Client: My starting design is an antibody Fv, with heavy (HC) and light (LC) chains: VH: QVQLVESGGGLVKPGGSLRLSCVSSGFPFSIFSMSWVRQAPGGGLEWVANIWLDGSEKYYVDSVKGRFTSSRDNTKNSLFLQLNSLRAEDTGIYYCTRVFSAPRNWGQGTLVTVSS VL: DVVLTQSPLSLPVILGQPASISCRSSQSLLHSNGNISLNWFQQRPGQSPRRLIYKVSNRDSGVPERFSGSGSGTDFTLEISRVEAEDVGIYYCMQKGYPSTTFGQGTKVEIK

Its target is the bacterial chaperone NapD: MDISGLIIDTQEGAMDRVAAAVAALDGVEILRTVEPSRLLALVEADGIDPSMQLTEQIWAIPGVAAINLTCHYHDVEGDDDRRAGGAASLVDRIAPGRR

Folding the sequences together gives this model.
Amino acid sequence: MDISGLIIDTQEGAMDRVAAAVAALDGVEILRTVEPSRLLALVEADGIDPSMQLTEQIWAIPGVAAINLTCHYHDVEGDDDRRAGGAASLVDRIAPGRR
Amino acid sequence: QVQLVESGGGLVKPGGSLRLSCVSSGFPFSIFSMSWVRQAPGGGLEWVANIWLDGSEKYYVDSVKGRFTSSRDNTKNSLFLQLNSLRAEDTGIYYCTRVFSAPRNWGQGTLVTVSS
Amino acid sequence: DVVLTQSPLSLPVILGQPASISCRSSQSLLHSNGNISLNWFQQRPGQSPRRLIYKVSNRDSGVPERFSGSGSGTDFTLEISRVEAEDVGIYYCMQKGYPSTTFGQGTKVEIK
């Protein structure tokens, strides 16, 4: 899973509209609104690519002025070195000596 | 993988106290709100408490206000519920939950029995 | 407080057939920001509750497509398009608010 903490700055007068649009996104939770024009949010997605897509959707909301990443957690559940195709993965070649 | 492990349940007489603990792993504990939810012997679920990510804001169901206190230690990935002045109606399984929109991850629960 | 009333409380189902559970709220769940925090949980026998649906209609990761949520205002529905044996258990709706966060009474689903 991929988790990002975001500070979203809005244009003047846009905070309520941006907050409603952000709260409607699947995989985004508003933690707090900070007057006059700042949101604190979490993005939780099933990998880096879906997480980046959600962040891009937030950027596309009319009235978003800036997005700053405050924290990032990425859980790499599996690196399947054995499926590295016709070239043996570097991990497979090293594994006998590392363990 | 998210894990939540509750402990501290047991048998206690009415008016007694217990301290429940929940140890978490597999997610950044300090940036999530956490909740306690209990399940009565008949199966009903009741939200009991919610605590903000830094512990500064705490919310309780009316039936436990003044008796129960939630707290957290973000350096130990730990959530706590102090149960005071226990009553028979507090009997149930107490679950620790990670909140994302609503309780998303649930522990296995710890049993609290309040009986003479 | 917001009261959620589920119907039916006991639901005998036939494998492969559709099933439906209703959740009605004593007041509108529409938040001032235009969103609704109405959620559905499944508890299989001997297990902890599992979230199925959040924000009315969003399926959690790993929840089968046969589960769907819908509704607005005060009336909400969980549907199972084709019931499977593993769907036996108790289903709860829940609304999230501070401090008013409440569950429905539960609907026990069992195979006829």
């Amino acid at each position: 899973m991929d988790i990002s903490g975001l500070i979203i700055d809005t244009q003047e007068g846009a905070m309520d509209r941006v907050a409603a649009a952000v709260a409607a996104l699947d995989g985004v939770e508003i933690l707090r609104t900070v007057e006059p024009s700042r949101l604190l949010a979490l993005v939780e997605a099933d990998g880096i690519d879906p997480s980046m897509q959600l962040t891009e959707q937030i950027w596309a909301i009319p009235g978003v002025a800036a997005i700053n990443l405050t924290c990032h957690y990425h859980d790499v559940e599996g690196d399947d070195d054995r499926r590295a195709g016709g070239a043996a993965s570097l991990v497979d070649r090293i594994a006998p000596g590392r363990r | 993988q998210v894990q939540l492990v509750e402990s501290g349940g047991g048998l206690v007489k009415p008016g007694g106290s217990l301290r429940l603990s929940c140890v978490s792993s597999g997610f950044p504990f300090s940036i999530f709100s956490m909740s306690w939810v209990r399940q009565a012997p008949g199966g009903g679920l009741e939200w009991v408490a919610n605590i903000w990510l830094d512990g500064s804001e705490k919310y309780y169901v009316d039936s436990v206000k003044g008796r129960f206190t939630s707290s957290r230690d973000n350096t130990k990935n730990s959530l706590f519920l102090q149960l005071n002045s226990l009553r028979a109606e507090d009997t149930g399984i107490y679950y620790c939950t990670r909140v994302f929109s609503a309780p998303r991850n649930w522990g296995q629960g710890t049993l609290v029995t309040v009986s003479s | 407080d917001v009261v959620l009333t589920q119907s039916p409380l006991s639901l005998p189902v036939i494998l492969g057939q559709p099933a439906s559970i209703s959740c009605r709220s004593s007041q509108s769940l529409l938040h001032s920001n235009g969103n609704i925090s109405l959620n559905w949980f499944q508890q299989r026998p001997g297990q902890s509750p599992r979230r199925l649906i959040y924000k009315v209609s969003n399926r959690d990761s790993g929840v089968p497509e046969r589960f769907s949520g819908s509704g607005s205002g005060t009336d909400f529905t969980l549907e199972i398009s084709r019931v499977e044996a593993e769907d036996v258990g108790i289903y709860y709706c829940m609304q999230k608010g501070y401090p008013s966060t409440t569950f429905g009474q539960g609907t026990k689903v069992e195979i006829k």

How does it sit?

Consultant: HC Phe100 lies against NapD's Gly27, Val28, Glu29, Leu42 and Glu44, while HC Arg98 and Arg104 form salt bridges with that Glu44. CDR-H1 covers target Ile3, Leu42 and Tyr73, CDR-H2 meets Leu31 and Arg32, and the LC sits around target Ala23 and Asp26. Numbering runs sequentially along each chain. All structures are computed, and the outcomes are judged from their interfaces rather than measured.

Client: HC Trp52 rests on target Leu31 and Arg32. What would you expect W52K to do to binding?

Consultant: It is predicted to weaken it greatly. No dependable pose emerges. Lysine lacks the ring's packing surface and may repel Arg32.

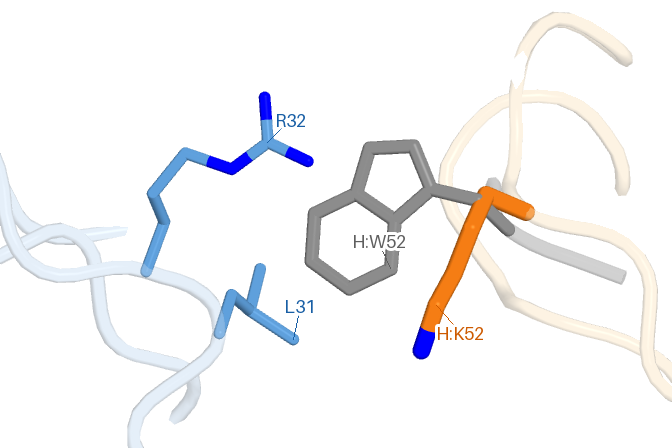
HC W52K beside target Leu31 and Arg32, with the old side chain gray, the new orange and the target blue. The close-ups each come from a single predicted structure, whose polar contacts are dashed; some don't hold up in repeat predictions, and the text doesn't count them.

Client: HC Phe27 only grazes target Met1 and Tyr73. How's binding affected by F27G?

Consultant: Very negatively, in the prediction, with no reliable placement. Such slight contacts don't explain that; the ring may support CDR-H1's shape.

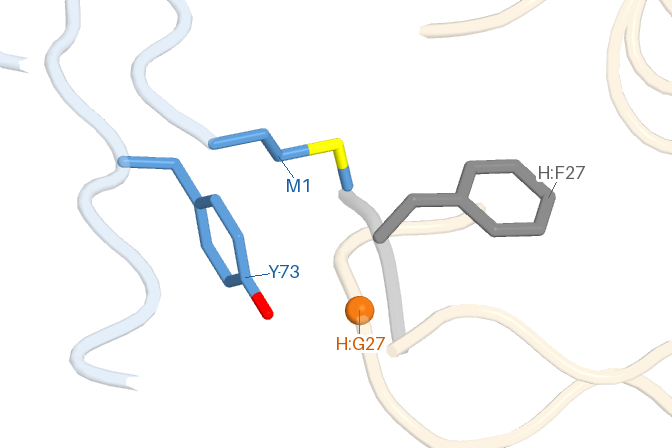
HC F27G with target Met1 and Tyr73.

Client: HC Arg98 pairs with target Glu44. Would ordering R98Y give me a better binder?

Consultant: No, a far worse one is predicted, and its pose is uncertain. Neutral tyrosine cannot keep the salt bridge, which is probably the cause.

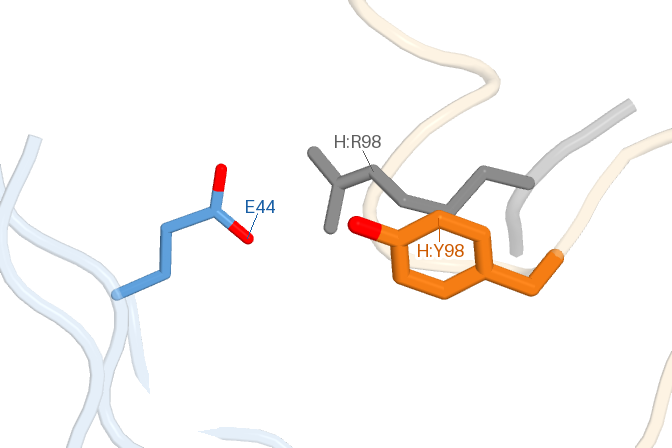
HC R98Y with target Glu44.

Client: Back at HC Phe27, near target Met1 and Tyr73, is the binder improved by F27R?

Consultant: It appears not; predicted binding worsens sharply, without a convincing pose. Since both glycine and arginine fare badly, the loop may need hydrophobic bulk here.

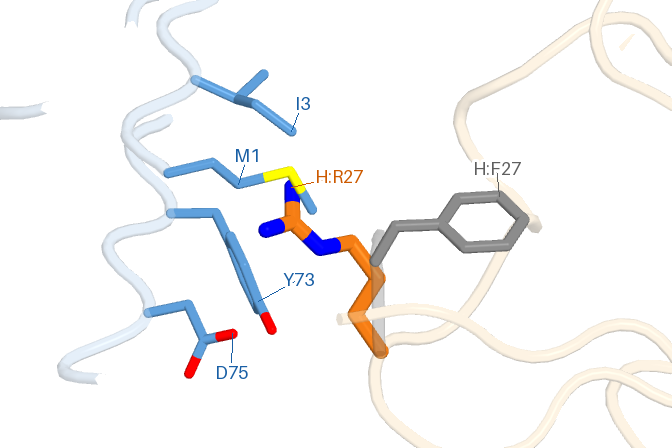
HC F27R with target Met1, Ile3, Tyr73 and Asp75.

Client: LC Thr101, in CDR-L3, makes no lasting contact with NapD. What would you expect from T101A?

Consultant: No real change in predicted binding. HC Ile31 picks up target Leu90, but the alanine stays clear of NapD, which likely explains the tie. The starting design remains the incumbent, our best so far.

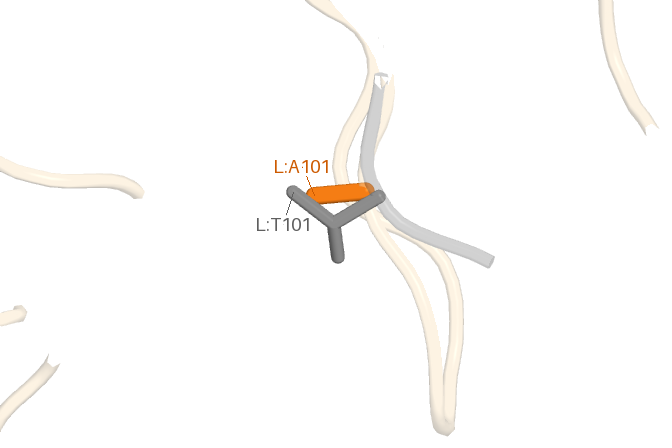
LC T101A, with no target residue near enough to draw.

Client: HC Arg104 also pairs with target Glu44. How's binding affected by R104S?

Consultant: Negatively, as modelled. Serine holds no contact, and LC Ser61 loses its hydrogen bond to target Asp46. Glu44 seems best served by both arginines.

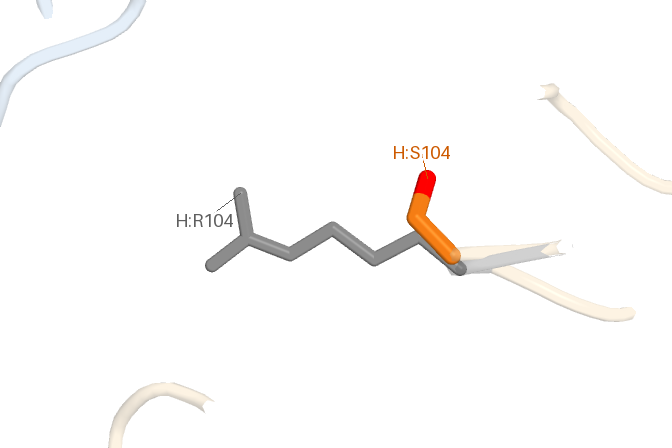
HC R104S, with no target residue in range.

Client: HC Pro28 sits against target Ile3 and Tyr73. Would P28T give me a better binder?

Consultant: No, a much worse one is expected, with no settled pose. Proline probably both stiffens CDR-H1 and fits this nonpolar patch.

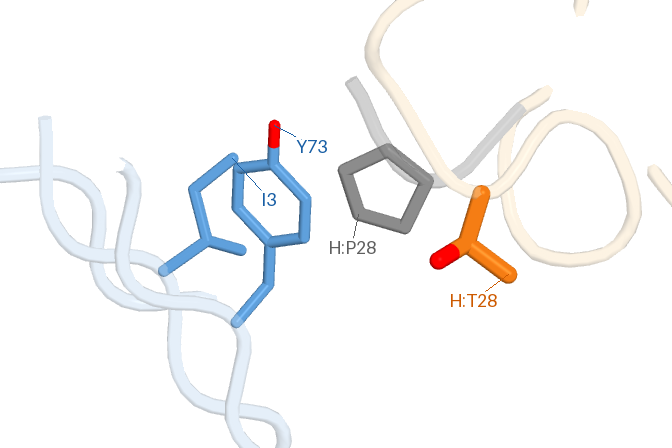
HC P28T with target Ile3 and Tyr73.

Client: HC Phe100 spans target Gly27 to Glu29, Leu42 and Glu44. Is the binder improved by F100S?

Consultant: It appears not; computed binding falls steeply, and the placement becomes unreliable. Small, polar serine presumably leaves the interface's centre unfilled.

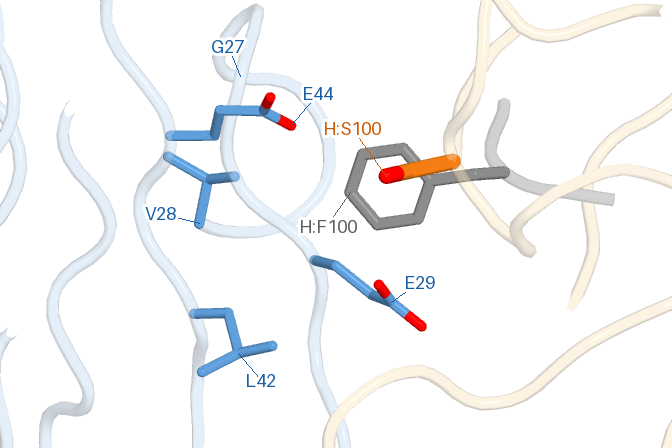
HC F100S with target Gly27, Val28, Glu29, Leu42 and Glu44.

Client: LC Asn35 touches Ala23 on a target helix. What should N35E do to binding?

Consultant: Probably nothing, by the predictions. Glutamate merely brushes Ala23, suggesting that this contact contributes little.

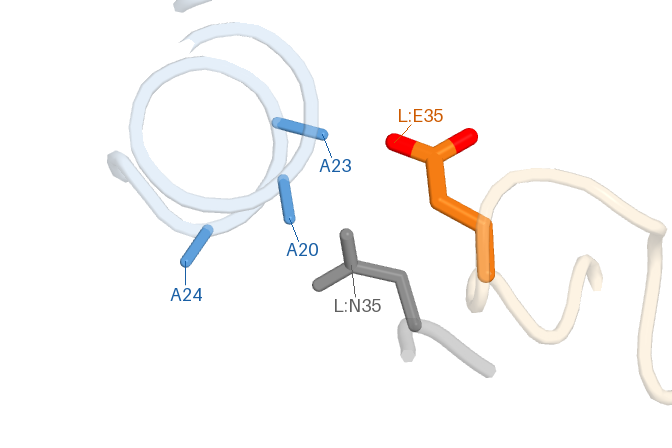
LC N35E with target Ala20, Ala23 and Ala24.

Client: Returning to HC Phe100 and its central patch around target Val28 and Leu42, how's binding affected by F100R?

Consultant: Negatively, in the model. The pose shifts and arginine finds no stable partner. HC Phe27, HC Val99 and LC His31 gain contacts with target Met1, Glu29 and Ala20 respectively, but HC Val2, Ser101 and Arg104 lose theirs. Despite the nearby acids, this patch apparently prefers a ring to a charge.

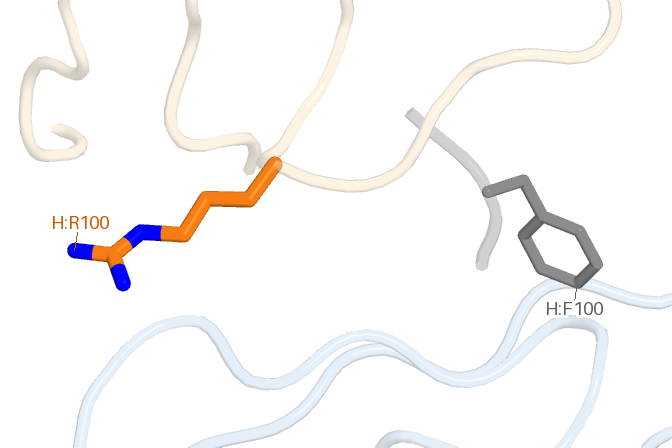
HC F100R, with no target residue close enough to show.

Client: The next trial revisits LC Asn35, against target Ala23. Would ordering N35P give me a better binder?

Consultant: No, an equivalent one is predicted. Proline keeps the Ala23 contact, and since glutamate also ties, this position seems tolerant.

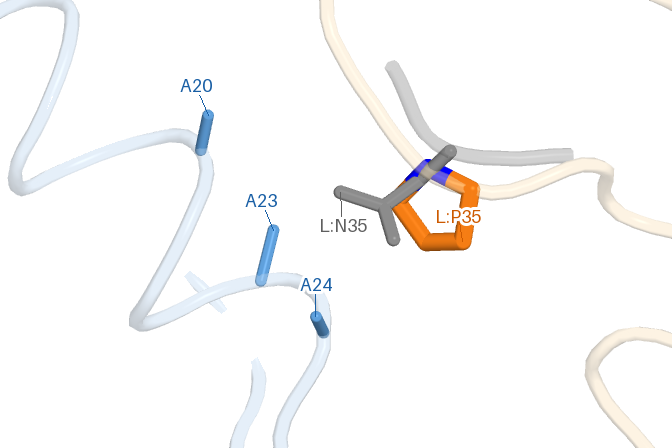
LC N35P with target Ala20, Ala23 and Ala24.

Client: HC Leu53 skims target Leu31. Is the binder improved by L53Q?

Consultant: It appears not; predicted binding is far worse. Glutamine still skims Leu31, but the pose moves, parting HC Phe100 from target Leu42 and LC Asn35 from Ala23. Leucine may help seat the antibody, though its own contact doesn't explain so large a loss. The starting design is still the incumbent.

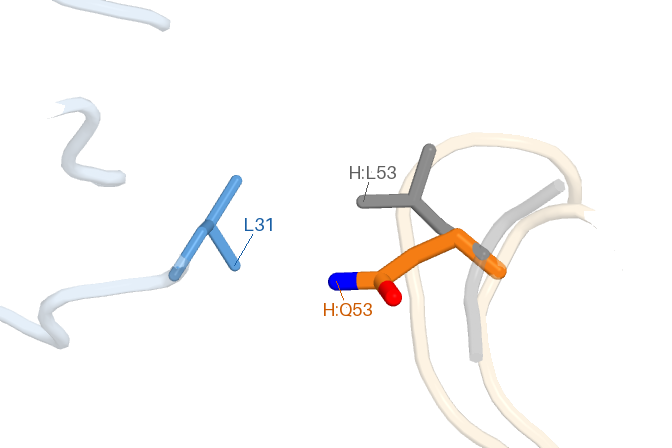
HC L53Q with target Leu31.

Client: LC Tyr54, in the framework, hydrogen-bonds to target Asp26. What would you expect Y54S to do to binding?

Consultant: Probably strengthen it, by the predictions. Serine makes no lasting contact, but HC Leu53 now settles on target Leu31 and LC Asn35 on Ala24. Removing the ring may allow a closer fit. This becomes the incumbent.

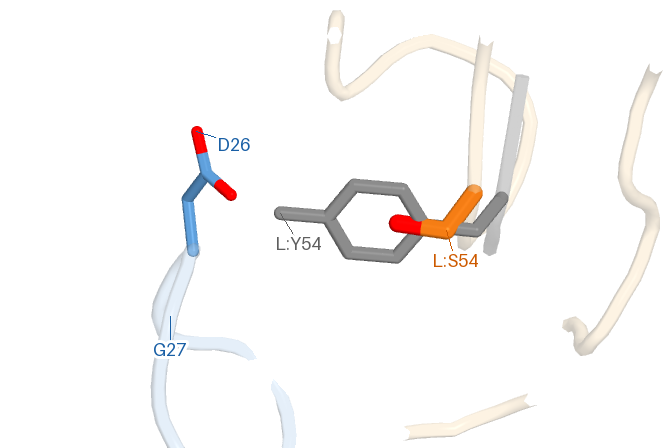
LC Y54S with target Asp26 and Gly27.

Client: LC Asn58 leans on target Asp26. How's binding affected by adding N58W?

Consultant: It isn't, really, as computed. Tryptophan covers target Ala24, Leu25 and Asp26, but the contacts just gained disappear, as does LC Lys55's hydrogen bond to Leu25. Gains and losses likely cancel, and the mutation is dropped.

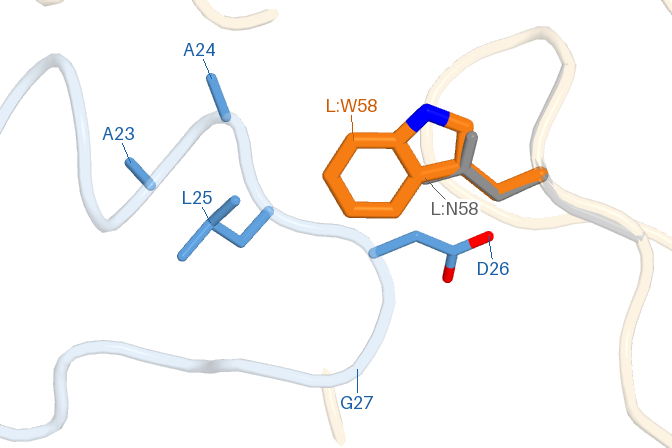
LC N58W with target Ala23 through Gly27.

Client: LC Lys55 hydrogen-bonds to the backbone of target Ala23, Leu25 and Val28. Would K55Y give me a better binder?

Consultant: No, a much worse one is expected. Tyrosine only grazes Ala23, and HC Gln1, HC Leu53 and LC Asn35 lose contacts. Lysine's amino group probably suits the carbonyls at the helix's end as a ring cannot.

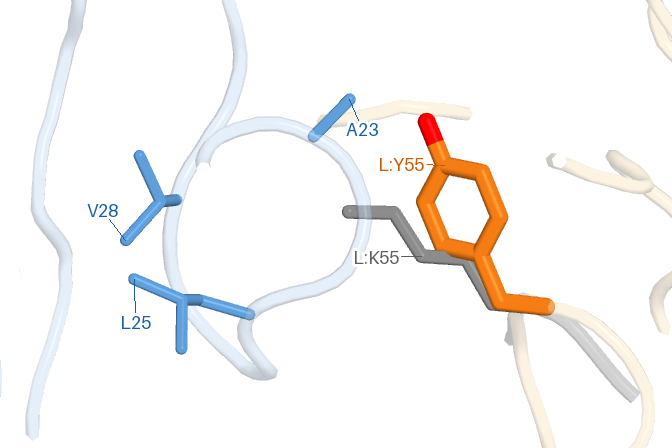
LC K55Y with target Ala23, Leu25 and Val28.

Client: HC Pro103 has no consistent target contact. Is the binder improved by P103K?

Consultant: It appears not; predicted binding worsens greatly, and no trustworthy pose remains. Contacts don't explain it, but proline may shape CDR-H3 for its neighbours.

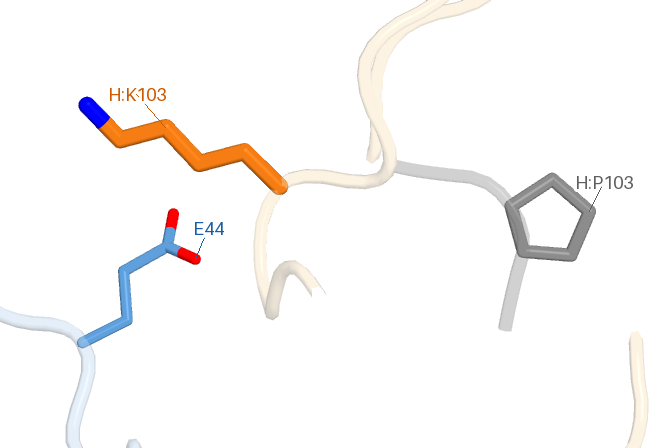
HC P103K with target Glu44.

Client: HC Gly26 makes a backbone hydrogen bond to target Tyr73. What would you expect from G26I?

Consultant: Much weaker predicted binding. Isoleucine keeps that bond and adds one to target Arg82, but HC Pro28 comes off target Ile3. A branched side chain may distort a turn that needs glycine.

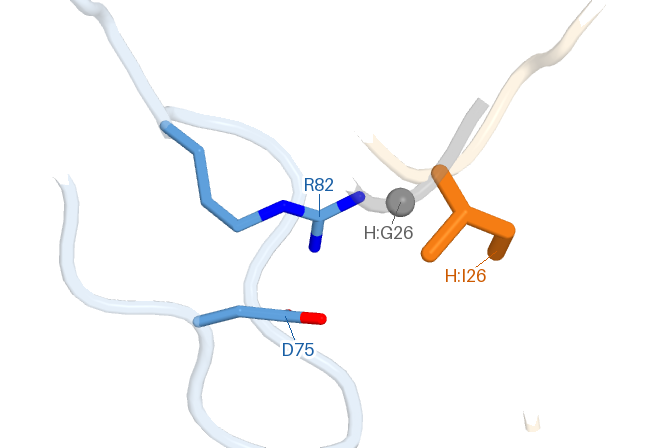
HC G26I with target Asp75 and Arg82.

Client: HC Ser101 makes a backbone hydrogen bond to target Glu29. How's binding affected by S101G?

Consultant: Positively, in the prediction. Glycine only brushes Glu29, and HC Leu53 loses its packing on target Leu31. However, LC Lys55 gains a salt bridge with Glu29, and HC Ile31 reaches target Cys71. The smaller residue may free Glu29 for that lysine. The mutation is kept.

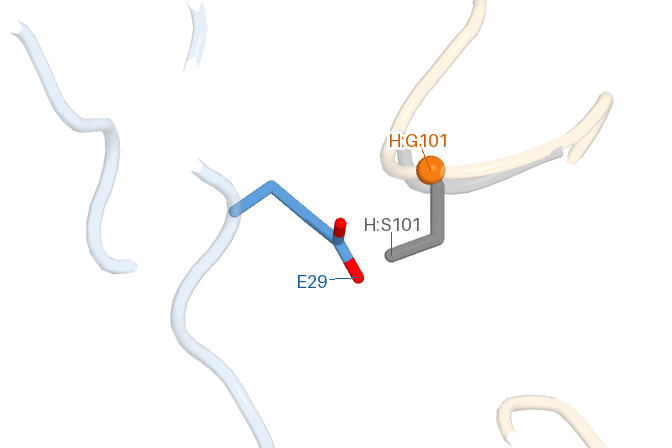
HC S101G with target Glu29.

Client: Which design is best overall?

Consultant: LC Y54S/HC S101G, which has a confidently modelled interface and is predicted to be far better than the start: VH: QVQLVESGGGLVKPGGSLRLSCVSSGFPFSIFSMSWVRQAPGGGLEWVANIWLDGSEKYYVDSVKGRFTSSRDNTKNSLFLQLNSLRAEDTGIYYCTRVFGAPRNWGQGTLVTVSS VL: DVVLTQSPLSLPVILGQPASISCRSSQSLLHSNGNISLNWFQQRPGQSPRRLISKVSNRDSGVPERFSGSGSGTDFTLEISRVEAEDVGIYYCMQKGYPSTTFGQGTKVEIK

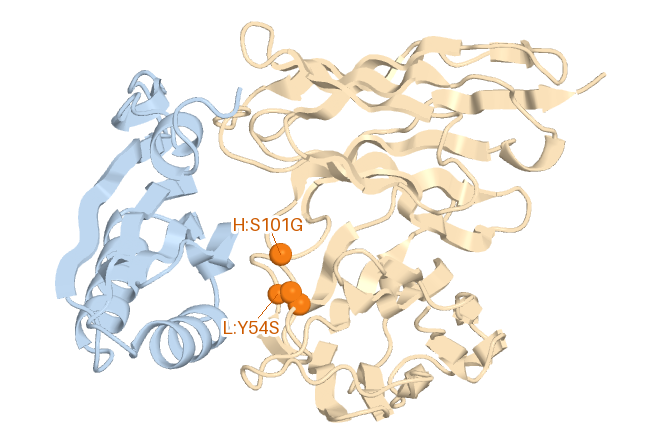
The final complex, with NapD pale blue, the binder pale orange and the mutations LC Y54S/HC S101G as orange spheres.

Client: So what does NapD want from a binder?

Consultant: The predictions favor an aromatic centre at HC Phe100, with HC Arg98 and Arg104 pairing with target Glu44. They favor HC Trp52 over target Leu31 and Arg32, HC Pro28 against Ile3 and Tyr73, and LC Lys55 reaching both the helix's end and Glu29. Small residues do better at LC 54 and HC 101, apparently by letting other positions engage, while LC 35 and 58 tolerate the changes tried without benefit.

They argue against swapping those aromatics for polar or charged residues, and against disturbing HC Gly26, Phe27, Leu53 or Pro103, which touch NapD modestly, if at all, yet probably hold the binding loops in place.